# Edits to a nanobody against interleukin-1 receptor type 2-like

Target, interleukin-1 receptor type 2-like from *Pogona vitticeps*: MQPARPPASPGLHPNMHRLLLALLCSSTCFQGTDSSAHRLPNISSPLLCSPSFGQKFSVLCQGHSAHPSSSLVYWLANETFVDDLYPDGAVTQRSTRESLKCAGRLLLQRKLIFRAFSEKDLQTRFQCTILDPAGAVRKAITWQMKSKKGAPGDC

Starting nanobody binder, numbered sequentially along the chain: QVQLVESGGGSVQAGGSLRLSCVASGDTSSIGIYGWFRQAPGKEREGVAALIPRRRVTYYADSVKGRFTVSLDNAKNTVYLQMNSLKPEDTALYYCAALTLPPNDDDTYVRWAYWGQGTQVTVSA

Predicted starting complex, target first:
């Protein structure tokens, strides 16, 4: 009998690694110098989204790796290729690279794009994964009911 | 419990090809992702390729895209790394690794739980 596996580590490192240069970087940059090659990747995006049916909508997965040149970022829908579940291209994903100078570190990003958000999408489990030599982190979109009808989709 | 055994390493001249094999045994149905890693002398271990067995989804490091191909033979529980157009900078000890992703919907942090002993690849100029 295999016991339930606890998380190997919290995956979040203290904000005390946010050095010196916070004013030179946007508050959305992952800050701090993390010298541990054993540190797991992290996803800094909250992935807490309030969609609006019929609207174009995007979700950005972003995070950091101690090994950014040896990391992979991707989205799955119901644990399969987005293209397989959405062969018509109603939902797609693409790389978005921004050259953010945040203590000399590159922010890892991958965008999930909904052409027109639908009930099928609300029933679909979308998960972002960042994978590197230390391990993996996985985080799913949480869909929230909007308190006001007609508001634009928002994460 | 999973065990991984690599083979197929060796010496080749630049421009040559090699195919590495990683035979998995034990509870292989629990494997969520296979990875190929390499470590050159005096350098940190780096990821080369990954494969999600259930969907045959593959990912590659930029340094090997177009030259390396990862594949899976489910009948033999064997992951392959086909390495073409080899360069001296590909010289390293190559490791097969595996991790288990829990089947829950919660946020998950996992380490590579299973590692092979490594197989040496040497590319001469």
């Amino acid at each position: 009998m295999q016991p339930a596996r606890p998380p190997a580590s919290p995956g979040l490192h203290p904000n005390m690694h946010r050095l010196l240069l916070a004013l030179l970087c946007s508050s959305t940059c992952f800050q701090g110098t993390d010298s541990s090659a054993h540190r797991l990747p992290n996803i800094s995006s909250p992935l807490l989204c309030s969609p609006s049916f019929g609207q174009k909508f995007s979700v950005l997965c972003q995070g950091h790796s101690a090994h950014p040149s040896s990391s992979l970022v991707y989205w799955l829908a119901n644990e399969t290729f987005v293209d397989d579940l959405y062969p018509d291209g109603a939902v797609t994903q693409r790389s978005t690279r921004e050259s953010l100078k945040c203590a000399g570190r590159l922010l890892l990003q991958r965008k999930l794009i909904f052409r027109a958000f639908s009930e099928k999408d609300l029933q679909t489990r979308f998960q972002c994964t960042i994978l590197d030599p230390a391990g993996a982190v996985r985080k799913a979109i949480t869909w929230q009911m909007k308190s006001k009808k007609g508001a634009p989709g928002d994460c | 419990q999973v065990q991984l055994v690599e083979s197929g390493g060796g010496s080749v001249q630049a421009g040559g090809s090699l195919r590495l094999s990683c035979v998995a045994s034990g509870d292989t149905s629990s494997i969520g992702i296979y990875g190929w890693f390499r470590q050159a002398p005096g350098k940190e271990r780096e990821g080369v390729a990954a494969l999600i067995p259930r969907r045959r989804v593959t990912y590659y490091a930029d340094s090997v895209k177009g030259r390396f191909t990862v594949s899976l033979d489910n009948a033999k529980n064997t992951v392959y790394l086909q390495m073409n157009s080899l360069k001296p900078e590909d010289t390293a000890l190559y490791y097969c690794a595996a991790l288990t992703l829990p089947p829950n919907d919660d946020d998950t942090y996992v380490r590579w739980a299973y590692w092979g002993q490594g197989t040496q690849v040497t590319v001469s100029a």

All structures and binding outcomes described here were computed predictions, not experimental measurements.

## Candidate 1

The binder edits p.Arg54Met (CDR2) and p.Tyr109Arg (CDR3) increased predicted affinity. Arg54 had lacked a stable partner, whereas Met54 lay against target Leu76, Thr80 and Phe81. Arg109 kept the tyrosine's contact with target Val137, added packing against Leu40 and hydrogen-bonded to the Leu40 and Pro41 backbone. The binder also shifted, and its Arg55 gained a salt bridge to target Asp84. Neither edit could be credited alone, and both entered the incumbent.

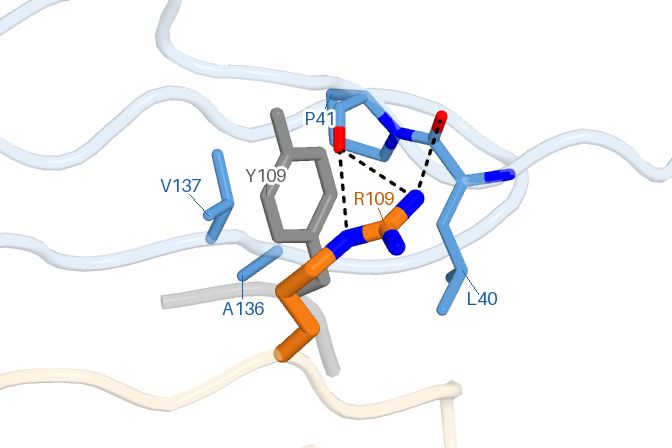
Binder edit p.Tyr109Arg, with the old side chain gray, the new one orange and target Leu40, Pro41, Ala136 and Val137 blue. Each close-up shows one of several predicted models, with close polar atoms joined by dashes; the description keeps to bonds found in a majority of the models.

## Candidate 2

With p.Val57Ile in CDR2, predicted binding was essentially unchanged, and the incumbent stayed. Isoleucine rested on target Phe81, which valine had only grazed, but the binder moved and its Met54 lost contact with target Leu76, Thr80 and Phe81. The gains and losses may have cancelled.

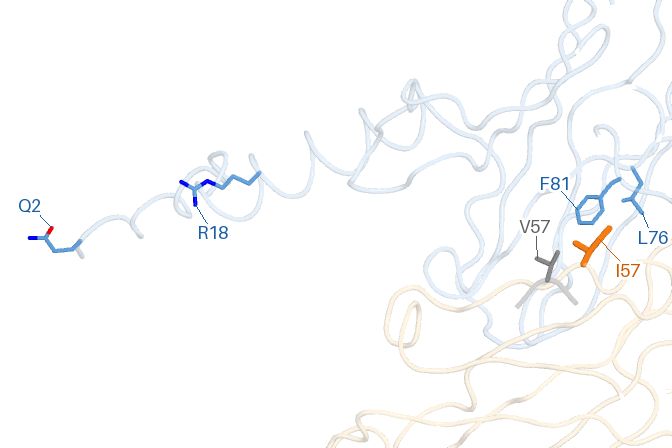
The p.Val57Ile site, with target residues including Leu76 and Phe81.

## Candidate 3

The CDR3 edit p.Arg109Met reduced predicted binding and was dropped. In a shifted pose, methionine still touched target Leu40 and Val137, but it could not donate arginine's hydrogen bonds to the target backbone. Those bonds probably contributed something that packing alone did not.

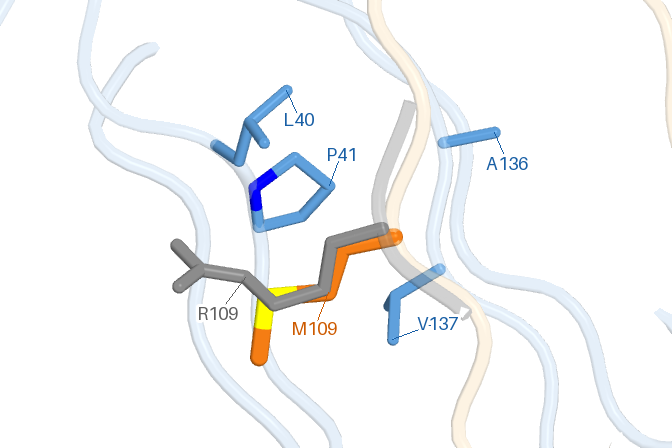
Edit p.Arg109Met beside target Leu40, Pro41, Ala136 and Val137.

## Candidate 4

A candidate carrying p.Ile52Leu (CDR2) and p.Arg109Phe (CDR3) was predicted to bind far worse. In the incumbent, Ile52 met target Tyr74 and Arg109 bonded to the target backbone. Phenylalanine cannot make those bonds, but the candidate could not be placed reliably, so neither edit's role was resolved.

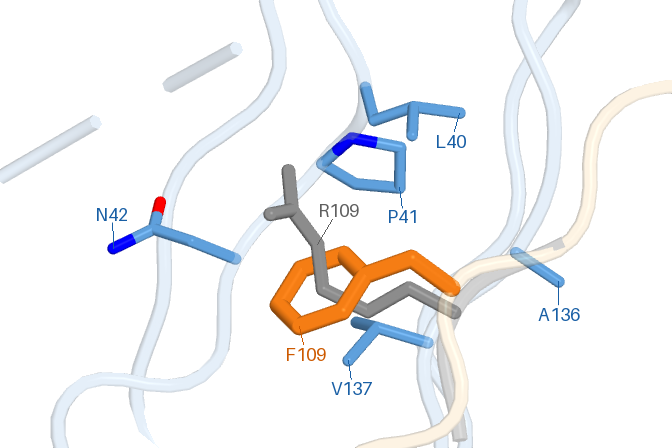
Edit p.Arg109Phe with target Leu40, Pro41, Asn42, Ala136 and Val137.

## Candidate 5

Predicted affinity decreased sharply with p.Leu101Arg in CDR3. Leucine had rested against target Arg138, so the edit may have brought two positive charges together. No trustworthy model of the complex emerged to support that inference.

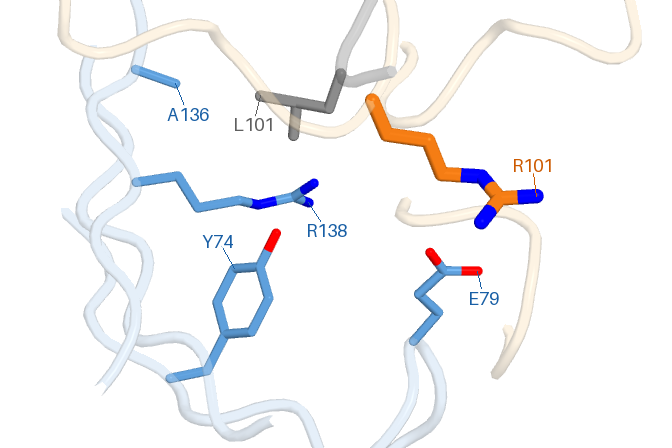
Edit p.Leu101Arg among target Tyr74, Glu79, Ala136 and Arg138.

## Candidate 6

Predicted binding was improved by p.Ile52Val in CDR2, which was carried forward. Valine, one carbon smaller, sat against target Tyr74 as isoleucine had, while binder Met54 lost contact with target Leu76 and Phe81. These contacts did not explain the gain.

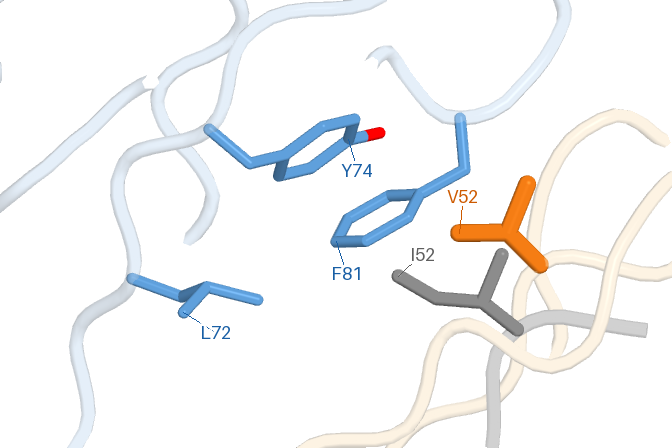
Edit p.Ile52Val near target Leu72, Tyr74 and Phe81.

## Candidate 7

Together, the CDR3 edits p.Pro103Asp and p.Arg111Gly were expected to hurt binding. Where proline had made only glancing contacts, aspartate placed a negative charge against target Glu79. Glycine gave up arginine's hydrogen bond to the target His38 backbone and most of its contact with Leu40. Repulsion, the missing side chain or both could have been responsible.

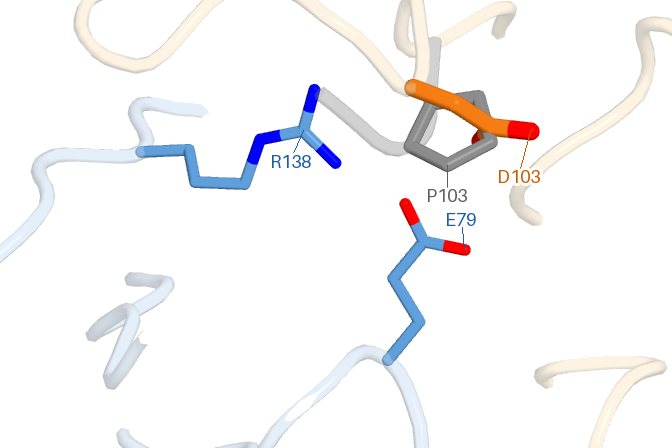
Edit p.Pro103Asp with target Glu79 and Arg138.

## Candidate 8

Combining p.Arg55Leu (CDR2) with p.Leu99Trp (CDR3) greatly reduced predicted binding. Binder Arg55 had formed a hydrogen bond to target Thr80 and a salt bridge to Asp84, while binder Leu99 lay over target Gly135 and Ala136. Tryptophan may have been too bulky there, but the new pose was uncertain and the edits were not separated.

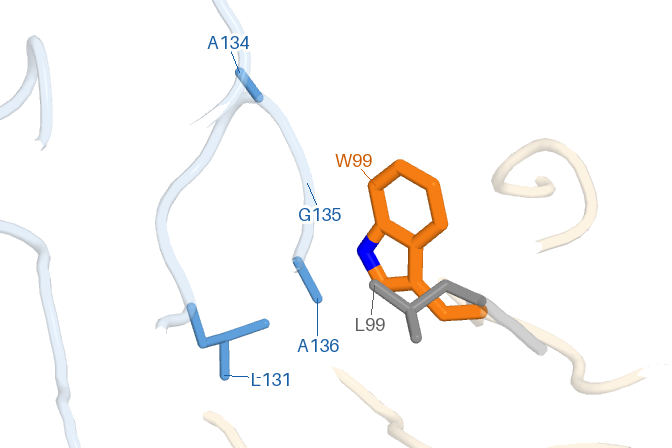
Edit p.Leu99Trp beside target Leu131, Ala134, Gly135 and Ala136.

## Candidate 9

The candidate with p.Arg55Lys in CDR2 was predicted to bind better and became the incumbent. Lysine kept the positive charge but made no persistent contact, giving up arginine's bonds to target Thr80 and Asp84. Those bonds appeared dispensable, although the contacts left the improvement unexplained.

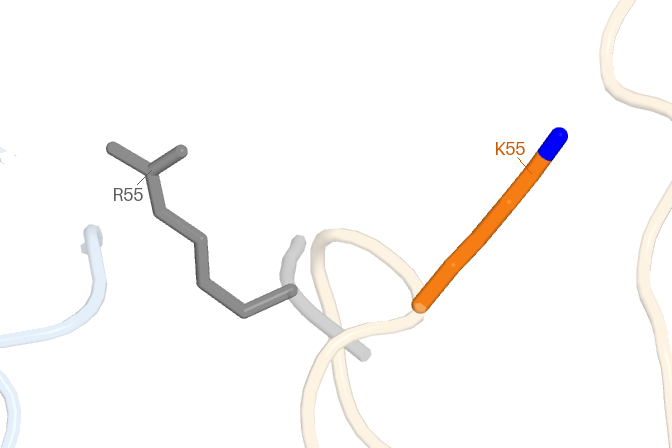
Edit p.Arg55Lys, with no target residue near enough to be drawn.

## Candidate 10

The CDR3 pair p.Pro102Phe and p.Asn104Leu caused a large decrease in predicted affinity. Pro102 and Asn104 had made backbone hydrogen bonds to target Arg138 and Arg125, respectively. Phe102 instead touched target Glu79, and Leu104 engaged target Arg138. Binder Asp105 and Asp106 also lost backbone bonds, suggesting an unfavorable rearrangement of the loop.

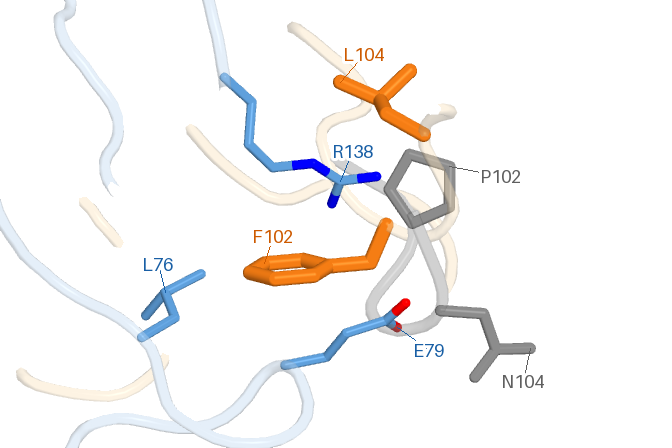
Edits p.Pro102Phe and p.Asn104Leu with target Leu76, Glu79 and Arg138.

## Candidate 11

On its own, p.Pro102Leu reduced predicted binding. Leucine only brushed target Arg138, losing proline's backbone hydrogen bond, and the backbone bond between binder Asp106 and target Ala140 also disappeared. Proline's ring may have held CDR3 in a suitable shape, consistent with candidate 10.

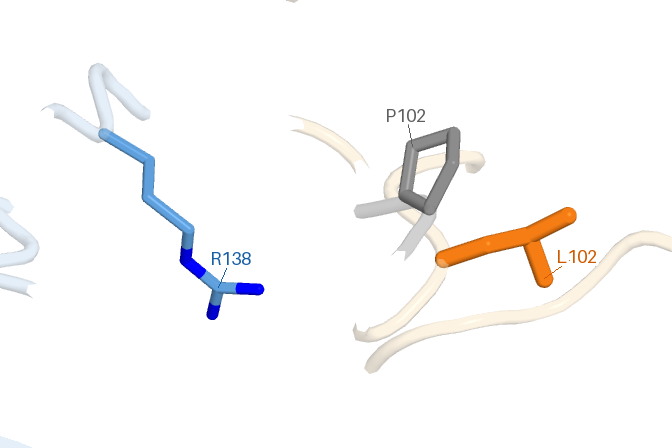
Edit p.Pro102Leu next to target Arg138.

## Candidate 12

With p.Ala50Leu and p.Tyr59Phe in CDR2, the nanobody was predicted to bind worse. Leu50 made fuller contact with target Leu131 than alanine had. Phe59 stayed against target Leu72 but, lacking a hydroxyl, lost tyrosine's hydrogen bond to target Ser70, along with the packing there. That loss was a plausible cause, though the larger residue at position 50 could also have contributed.

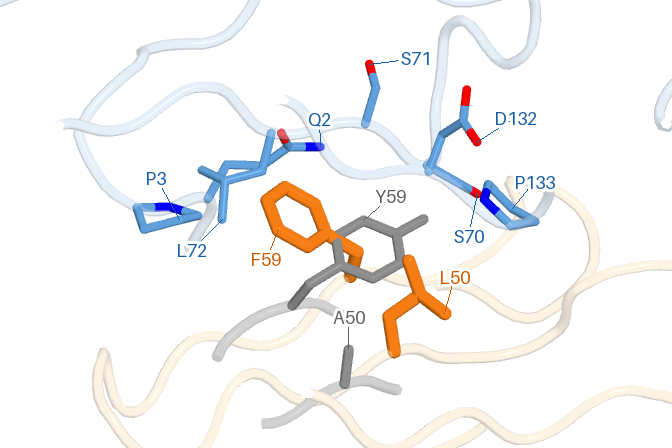
Edits p.Tyr59Phe and p.Ala50Leu, with target residues including Ser70, Ser71, Leu72, Asp132 and Pro133.

## Candidate 13

The CDR3 edit p.Asp107Glu left predicted binding about the same and was not kept. The longer glutamate formed a salt bridge with target Lys139, which aspartate had scarcely reached. Binder Pro102 and Asp105, however, lost their backbone bonds to target Arg138, perhaps offsetting it.

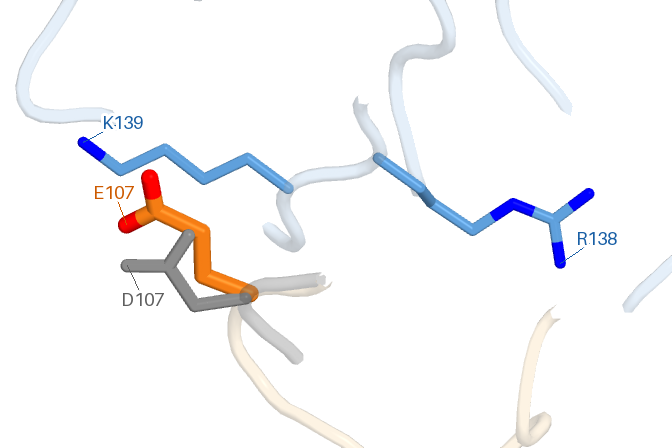
Edit p.Asp107Glu beside target Arg138 and Lys139.

## Candidate 14

Predicted binding was strongly reduced by p.Leu101Pro in CDR3. Proline retained little of leucine's contact with target Arg138, the binder shifted, and its Asp105, Asp106 and Thr108 lost backbone bonds to the target. Proline's restricted geometry probably distorted the loop at this position.

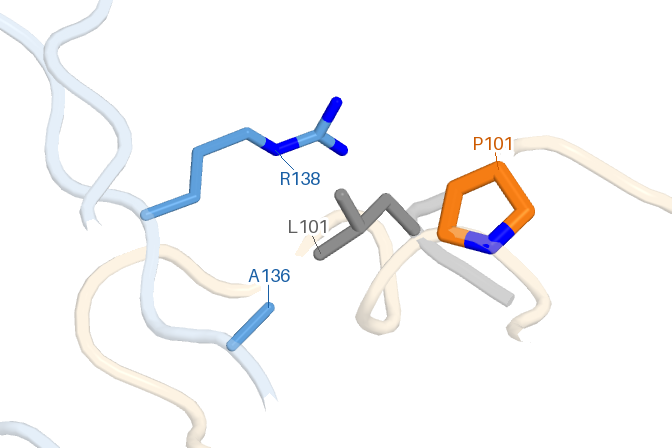
Edit p.Leu101Pro with target Ala136 and Arg138.

## Candidate 15

The edits p.Ala50Gly (CDR2) and p.Arg111Gln (CDR3) were expected to hurt binding severely. Glycine removed alanine's marginal contact with target Leu131. Glutamine remained against target Leu40 but lacked arginine's bond to the His38 backbone. Candidate 7 had lost that bond too, hinting that it mattered, although neither candidate isolated position 111.

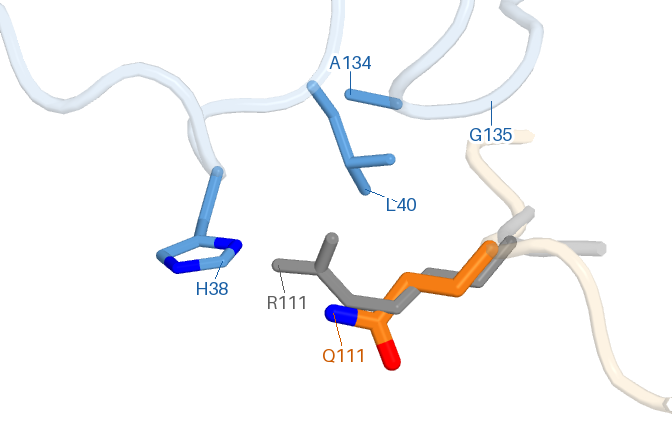
Edit p.Arg111Gln among target His38, Leu40, Ala134 and Gly135.

## Candidate 16

Predicted affinity decreased with p.Leu101Ile in CDR3. Isoleucine preserved the packing against target Arg138, yet binder Pro102 and Asp105 lost their backbone bonds to that residue. Taken with the arginine and proline edits, this suggested that leucine's particular shape mattered beyond its hydrophobicity.

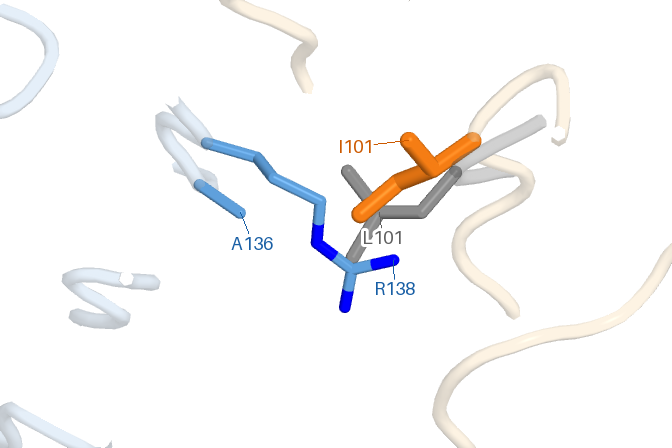
Edit p.Leu101Ile near target Ala136 and Arg138.

## Candidate 17

The candidate bearing p.Asp105Pro in CDR3 was predicted to bind much worse. Proline lay against target Arg138, but the backbone bond at this position switched from Arg138 to target Gln127. Binder Leu99, Leu101 and Pro102 all lost contacts, suggesting that the ring disturbed the loop well beyond the edited site.

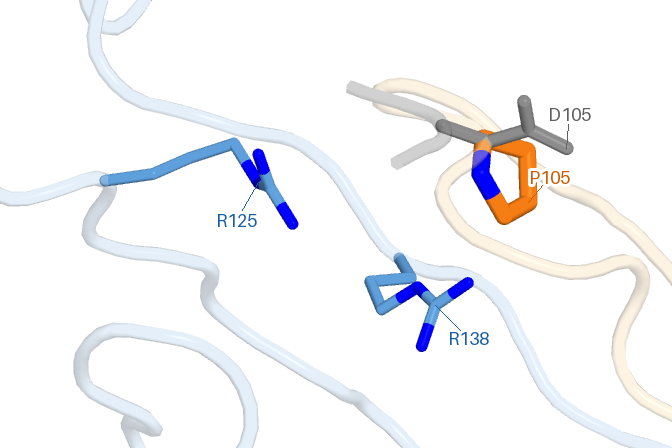
Edit p.Asp105Pro with target Arg125 and Arg138.

## Final design and target preferences

Candidate 9 was the best design overall. It carried p.Ile52Val, p.Arg54Met, p.Arg55Lys and p.Tyr109Arg, had a confidently modelled interface and was predicted to bind far better than the starting nanobody.

Final sequence: QVQLVESGGGSVQAGGSLRLSCVASGDTSSIGIYGWFRQAPGKEREGVAALVPMKRVTYYADSVKGRFTVSLDNAKNTVYLQMNSLKPEDTALYYCAALTLPPNDDDTRVRWAYWGQGTQVTVSA

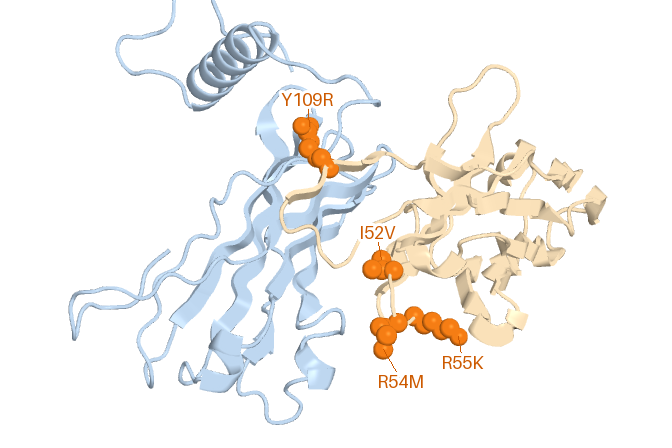
The whole final complex, with the target pale blue, the binder pale orange and side chains that differ from the start as orange spheres.

The predictions favored a CDR3 that paired with the target strand from Ala136 to Ala140, through the backbones of binder Asp106, Thr108 and Val110. Around target Arg138, they preferred binder Leu101, Pro102 and Asp105, probably for the loop shape these supported. Arginine suited binder position 109, and less certainly 111, combining packing against target Leu40 with hydrogen bonds to the nearby backbone. Binder Ile33, Phe37 and Trp112 covered the hydrophobic patch at target Leu131 and Pro133, but were never edited.

In CDR2, the predictions favored valine at 52, lysine at 55 and possibly tyrosine at 59, and accepted valine or isoleucine at 57 against target Phe81. The separate value of Met54 remained unknown, and the final salt bridge to target Asp84 came from binder Arg56.

The predictions argued against proline at 101 or 105, a purely hydrophobic side chain at 109 and, more tentatively, extra bulk at 99 or like charges beside target Glu79 and Arg138. Added packing or a new salt bridge brought no predicted benefit when CDR3 backbone hydrogen bonds were lost in exchange.